# Designing an antibody against ferric uptake regulation protein

Our target is ferric uptake regulation protein: MQRMTKQRQAVFAELTRVPDFRSAQQIFEDLHKQGLKVGLATVYRNLQALADGRDVDVLRSADGESLFRVCHSSTHHHHLVCRTCGHTEEIELDMTEKWIRDNASAHGFTAVEHSVELFGLCQTCSAGVADDEGPAGAQSSKDAQ

We start from this antibody Fv, numbered sequentially along each chain: VH: QVQLQESGPGLVKPSETLSLTCTVSGFSVSDYDLHWVRQAPGKGLEWLGVIEKEGDTYYNTPFTSRLTISVDTSKNQFSLKLSSVTAADTAVYYCARSDESDNFHWGQGTLVTVSS VL: EIVLTQSPDFQSVTPKEKVTITCRASQSVSKGLHWYQQKPDQSPKLLIKHATTLLSGIPSRFSGSGSGTDFTLTINSLEAEDAATYYCQQLMSVPLTFGQGTKLEIK

Structure prediction before any mutation:
């Protein structure tokens, strides 16, 4: 982990305050709402530094935007993320993990790595209410994802 | 009121180190993020790097081995050193500051020519 | 690295016409995009910050729009003094990058 400057500490504290995945733009706006004035470019640089140090989880949305949240555990977890507002639930895929390992082994593969992230609409956003505070540029979608 | 002014040699020989100083007025170098940007003749703008007000540096990838940005708070200045220069480093060099609202204030620019 | 592609590279325009310059990012930058004007032998001048916010002292004929990957700078009723090169800059990712520039000349 790189050094914890006052600006990096402020970004980390904001991530801890709200556990949902958010874009750098949303985090910037939320910091300013808390009275903590940090520029957008500075927010992003510090989010990246925290991610490099494994203090922050990073996901890439369908629109290609990075979303950030405090890392709660060093253990491997999968996430179910609302593509409109960023509401996130941790999920366990124990049976799917076993299936992946068994299938890869049956085909002779070793040292297998995987990444599974699920994107959908949370209960609130599914009720037809679009939340403009979701990932930047996000639109409601009826497509199977 | 807020002013930034680049200074340094206008001519540098290949393989030597380009050294520039930005002298500022109307603010303290310790309170802002401080950038260097360059523009080759007839070309676009290229960001070189930043030193954040708490001392962390971020450099553009091609320059990570050659570039150093540093601050002298006692003189209210910050500086650029670019080692092992070639003709490709000929450009107008700008210093700039950025603030918490992402306003950028730019210096006047200084031309540095790399030639034998 | 986020690449910003401007269009057009060059445009010769008549005064009083509406001019539109676009900037496309290779991946989302949300609203983290600035627009600059640069005249020959001058430093860049910030016109619009965060995609849409017009800076104090900039004429109201300038406006910006967009979010994500697609951004537009608009000059309504071009003035002769607007002949310059225009750059977009993204703030979302290190390295900070600029578009290649759009040069406007007066017919």
């Amino acid at each position: 982990m790189q050094r914890m400057t006052k600006q990096r500490q402020a970004v980390f504290a904001e991530l801890t305050r709200v556990p949902d995945f958010r874009s750098a733009q949303q985090i910037f706006e939320d910091l300013h709402k808390q009275g903590l004035k940090v520029g957008l470019a500075t927010v992003y640089r510090n989010l990246q530094a925290l991610a490099d140090g494994r203090d922050v989880d990073v996901l890439r949305s369908a629109d290609g935007e990075s979303l950030f949240r405090v890392c709660h555990s060093s253990t491997h977890h999968h996430h179910l993320v609302c593509r409109t507002c960023g509401h996130t639930e941790e999920i366990e895929l124990d049976m799917t993990e076993k299936w992946i390992r068994d299938n890869a082994s049956a085909h002779g593969f070793t040292a297998v790595e995987h990444s599974v992230e699920l994107f959908g609409l949370c209960q609130t956003c599914s009720a037809g209410v679009a939340d403009d505070e979701g990932p930047a540029g996000a639109q409601s979608s009826k497509d199977a994802q | 009121q807020v002013q930034l002014q680049e200074s340094g040699p206008g001519l540098v020989k290949p393989s030597e180190t380009l050294s520039l100083t930005c002298t500022v007025s109307g603010f303290s170098v310790s309170d802002y993020d401080l950038h260097w940007v360059r523009q080759a003749p007839g070309k676009g703008l290229e960001w070189l790097g930043v030193i954040e007000k708490e001392g962390d540096t971020y450099y553009n990838t091609p320059f990570t081995s050659r570039l150093t940005i540093s601050v002298d708070t006692s003189k209210n200045q910050f500086s650029l050193k670019l080692s092992s220069v070639t003709a490709a480093d000929t450009a107008v060099y700008y210093c700039a500051r950025s603030d918490e609202s992402d306003n950028f204030h730019w210096g006047q620019g200084t031309l540095v020519t790399v030639s034998s | 690295e986020i690449v910003l592609t401007q269009s057009p590279d060059f445009q010769s325009v008549t005064p009083k016409e509406k001019v539109t310059i676009t900037c496309r990012a290779s991946q989302s930058v949300s609203k983290g995009l600035h627009w600059y004007q640069q005249k020959p032998d001058q430093s860049p001048k910030l016109l619009i910050k965060h995609a849409t916010t017009l800076l104090s002292g900039i004429p109201s004929r300038f406006s910006g729009s967009g979010s994500g990957t697609d951004f537009t700078l608009t000059i309504n009723s071009l003035e002769a003094e607007d002949a310059a090169t225009y750059y977009c800059q993204q703030l979302m990712s290190v390295p900070l990058t600029f578009g290649q520039g759009t040069k406007l000349e007066i017919k």

Every structure and every effect on binding that I describe comes from computation, with no experiment behind it.

## The heavy-chain CDR2 and the light-chain loops

Our first candidate is heavy-chain V50Q/D56S. V50 rests against the target's R45, and D56 forms a salt bridge with the target's R8. The pair underperforms the starting design, our baseline, in silico. Its placement is too uncertain to reveal new contacts. Losing the charge beside R8 may matter, but we cannot separate the mutations.

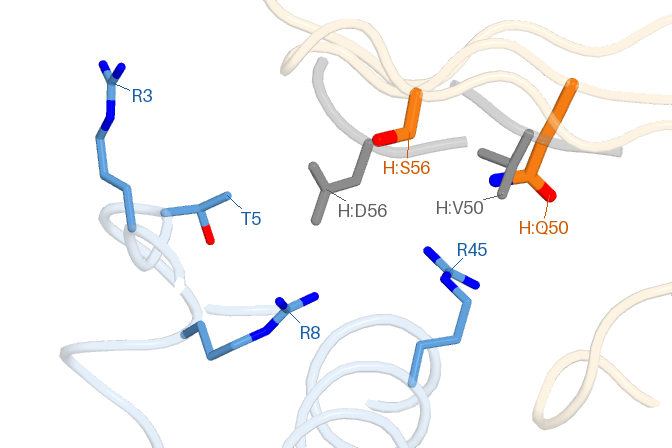
Heavy-chain V50Q/D56S near target R3, T5, R8 and R45, with old side chains gray, new ones orange and target residues blue. Dashes in these pictures mark polar contacts in a single prediction; the text follows the consensus of the predictions, so the two can differ.

Now take light-chain G32Q/S93G. G32 grazes the target's Q25 and L40, while S93 lies against its Y44. This combination is predicted to impair binding and yields no reliable structure. Glutamine might crowd the target's helices, or the new glycine might loosen CDR3.

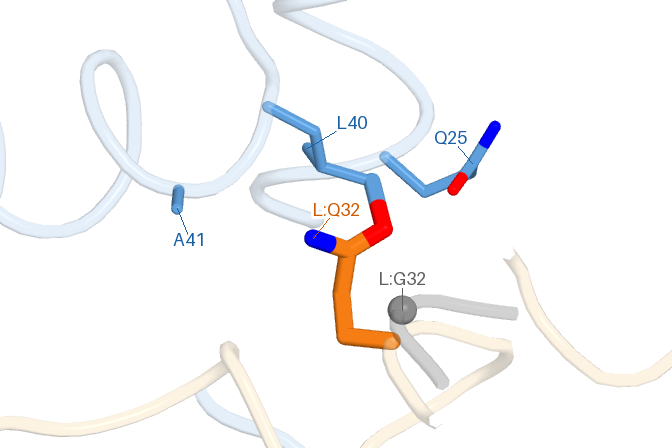
Light-chain G32Q beside target Q25, L40 and A41.

Light-chain S93F puts an aromatic ring where that same serine meets target Y44. It is predicted to be harmful. I have no dependable contacts to show you, but the ring may need more room than this spot offers.

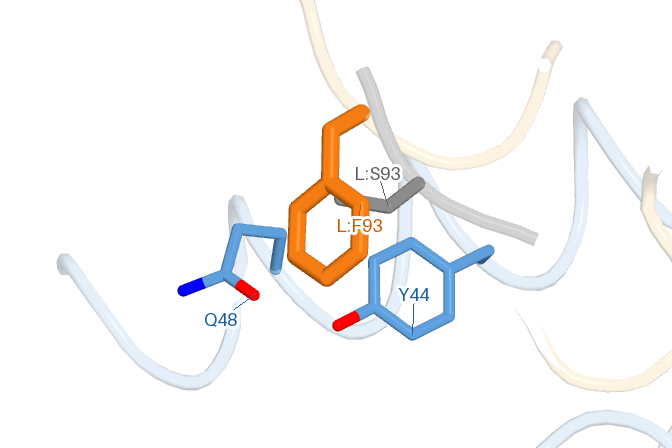
Light-chain S93F with target Y44 and Q48.

Heavy-chain E52Q/E54N turns two acids into amides. E52 forms a salt bridge with target R45, and E54 hydrogen-bonds to target R3 and T5 and to the backbone of K6 and Q7. In silico, the candidate underperforms by a wide margin. Its geometry is unresolved, though neutral amides would give up the salt bridge and probably suit the start of the K6 helix less well.

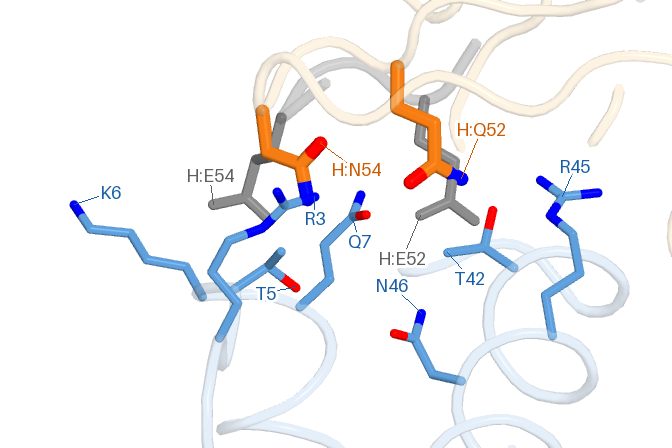
Heavy-chain E52Q/E54N among target R3, T5, K6, Q7, T42 and R45.

What about heavy-chain Y58E? The tyrosine hydrogen-bonds to target R8 and leans on target R45. The mutation is predicted to impair binding, and the complex becomes uncertain. My inference is that, even beside arginines, a charge cannot replace the ring's reach and broad surface.

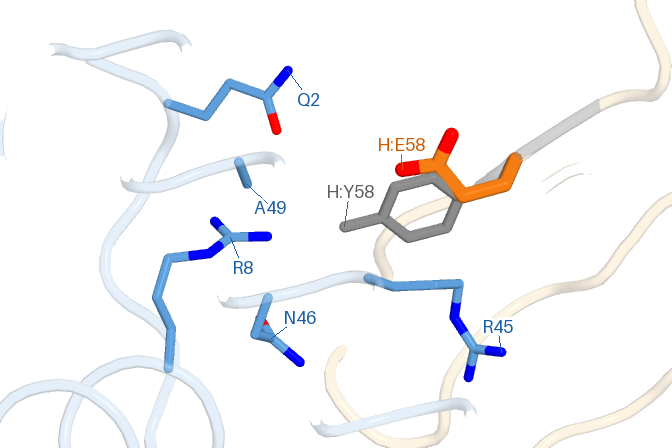
Heavy-chain Y58E laid onto the baseline's pose, near target R8, R45, N46 and A49.

## The light chain against the target's helices

Still working from the starting design, we try light-chain L91W, where leucine touches target A41. The prediction is a large loss of binding. No trustworthy arrangement emerges, but tryptophan may simply be the wrong shape for this site.

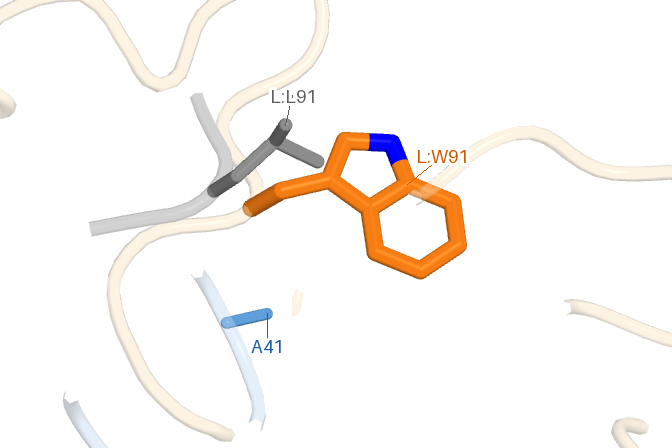
Light-chain L91W next to target A41.

Light-chain S30N lengthens a CDR1 side chain that sits against target Q25. This candidate underperforms in silico. We have no firm contacts to explain why such a modest change matters.

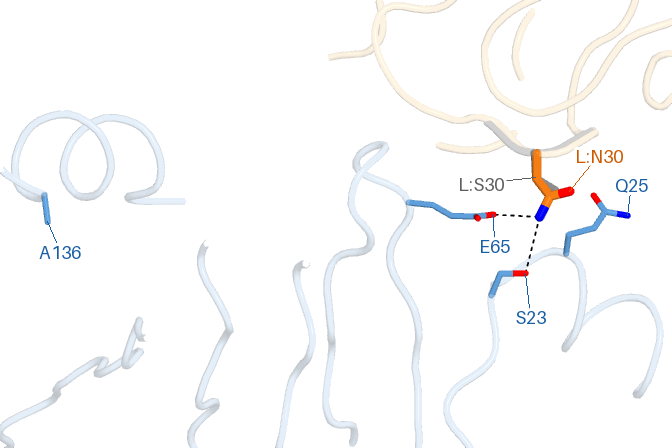
Light-chain S30N near target S23, Q25 and E65.

With light-chain M92D, we replace a methionine nestled against target A24 and L40. The change is predicted to be harmful. Where the aspartate settles is unclear, but a short, charged group would probably pay to shed water against these nonpolar neighbors.

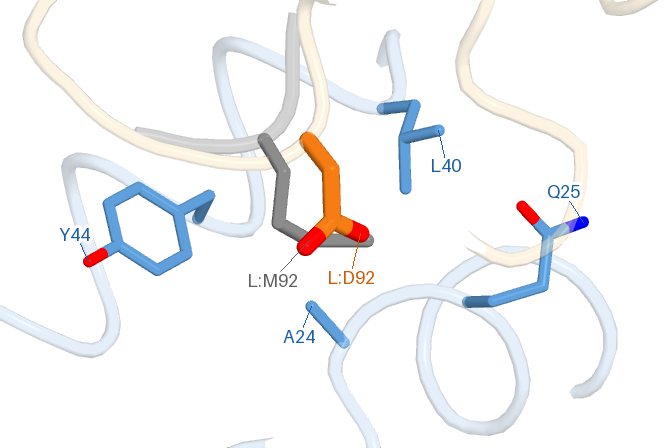
Light-chain M92D with target A24, Q25, L40 and Y44.

## Around the target's arginines and A41

Heavy-chain D56E adds a methylene to the acid paired with target R8. It is predicted to be harmless, with no clear gain, so the baseline keeps D56. The glutamate forms salt bridges with both R3 and R8 of the target, suggesting that either acid can serve here.

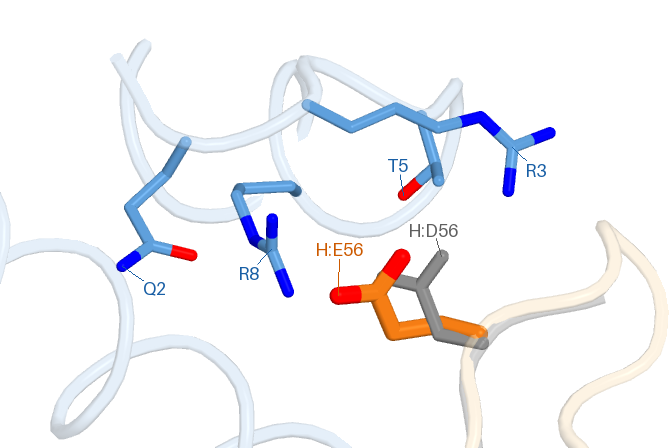
Heavy-chain D56E beside target Q2, R3, T5 and R8.

Next comes heavy-chain E52T, at the glutamate that lies along target R45 and pairs with its charge. Binding is predicted to be severely impaired. The structure is unreliable, but this time E52 changes alone. Threonine, like the earlier glutamine, is neutral, which points to the salt bridge as important.

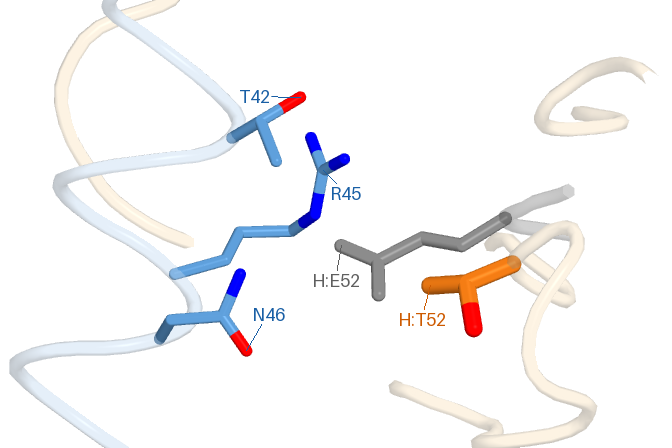
Heavy-chain E52T near target T42, R45 and N46.

Light-chain L91A trims the leucine that meets target A41. It underperforms heavily in silico, leaving no well-defined complex. Put that beside the tryptophan result, and the site appears to need a close fit, with alanine too small and tryptophan too bulky.

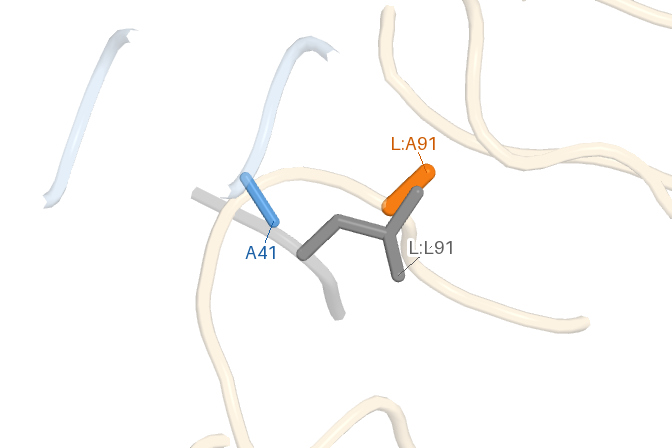
Light-chain L91A opposite target A41.

## The heavy-chain rim and the light-chain CDR3

Consider heavy-chain K53L/S101E. K53 rests on target Q7, and S101 has no lasting contact with the target. The pair outperforms the baseline in silico, and we carry both mutations forward. L53 only brushes Q7, and E101 only brushes target K37. Meanwhile, heavy-chain E54 loses its hydrogen bond to target T5, and light-chain M92 loses its packing against target A24. These contacts hardly explain the gain. Both mutations make the antibody more negative, which may suit this basic surface, but neither is tested alone.

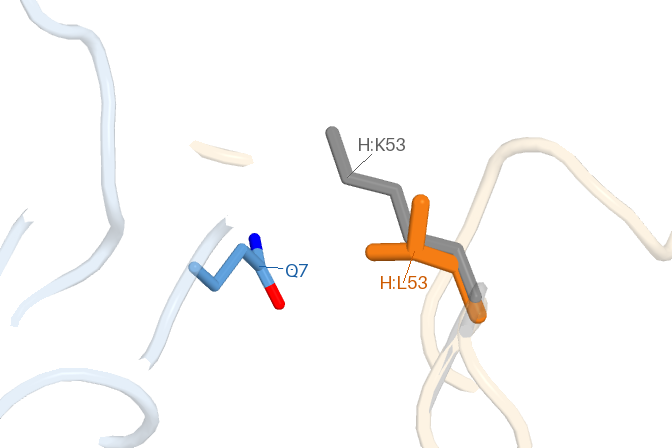
Heavy-chain K53L beside target Q7.

On this new baseline we try light-chain L91F/V94Q. In the starting structure, L91 touches target A41 and V94 touches target R45. The candidate is predicted to be very harmful, and its contacts cannot be assigned. Phenylalanine may be another poor fit at position 91, although the polar glutamine could also be responsible.

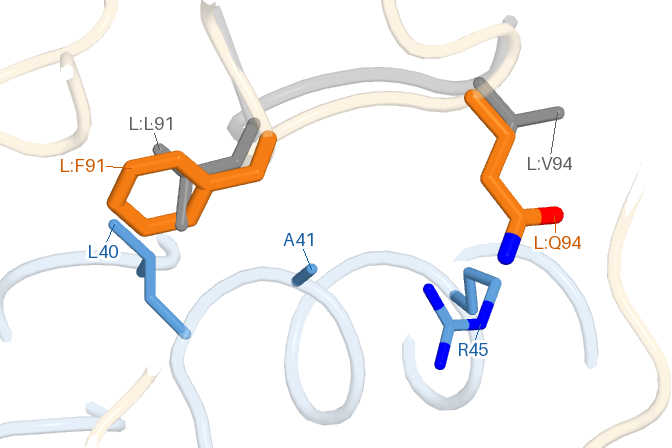
Light-chain L91F/V94Q laid onto the baseline's pose, with target L40, A41 and R45.

Light-chain P95A replaces a CDR3 proline that makes no persistent contact with the target. It is predicted to improve binding greatly and joins the baseline. The alanine makes no persistent contact either. Elsewhere, heavy-chain L53 settles against target Q7, heavy-chain E54 regains its hydrogen bond to target T5, and light-chain S28 gains one to target E65. Heavy-chain D33, however, loses its salt bridge with target R45. The benefit is presumably indirect: a loop freed from proline may let the whole antibody sit differently.

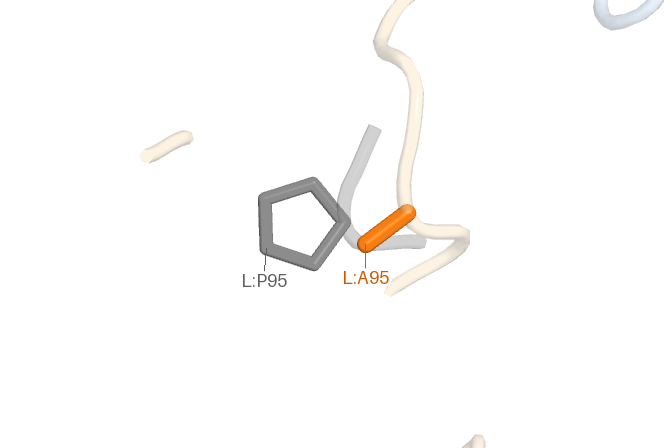
Light-chain P95A, with no target residue close enough to draw.

## The whole interface

Our best design combines heavy-chain K53L/S101E with light-chain P95A, and it far outperforms the start in silico: VH: QVQLQESGPGLVKPSETLSLTCTVSGFSVSDYDLHWVRQAPGKGLEWLGVIELEGDTYYNTPFTSRLTISVDTSKNQFSLKLSSVTAADTAVYYCARSDEEDNFHWGQGTLVTVSS VL: EIVLTQSPDFQSVTPKEKVTITCRASQSVSKGLHWYQQKPDQSPKLLIKHATTLLSGIPSRFSGSGSGTDFTLTINSLEAEDAATYYCQQLMSVALTFGQGTKLEIK

Its interface is modelled with confidence, and heavy-chain E101 now forms a salt bridge with target K37.

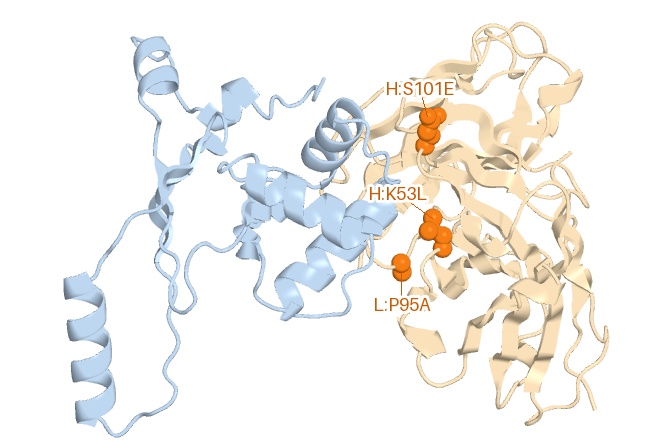
The final complex, with the target pale blue, the antibody pale orange and the mutated side chains as orange spheres.

So what does this target want? On the heavy chain, the predictions favor an acidic face. That means glutamate at 52 for target R45, either acid at 56 for target R3 and R8, and tyrosine at 58 against target R8 and R45. Heavy-chain E54 holds the target's T5 to Q7 stretch, though it is never mutated alone, and L53 and E101 are favored as a pair. Heavy-chain D33, E100 and D102 also make contacts but remain untested.

On the light chain, the predictions favor well-fitted nonpolar side chains: leucine at 91 and methionine at 92 around target L40, and probably valine at 94 by target Y44 and R45. They also favor keeping the serines at 30 and 93, and prefer alanine to proline at 95.

They argue against neutralizing heavy-chain E52, putting an acid in place of heavy-chain Y58 or light-chain M92, and making light-chain L91 much larger or smaller.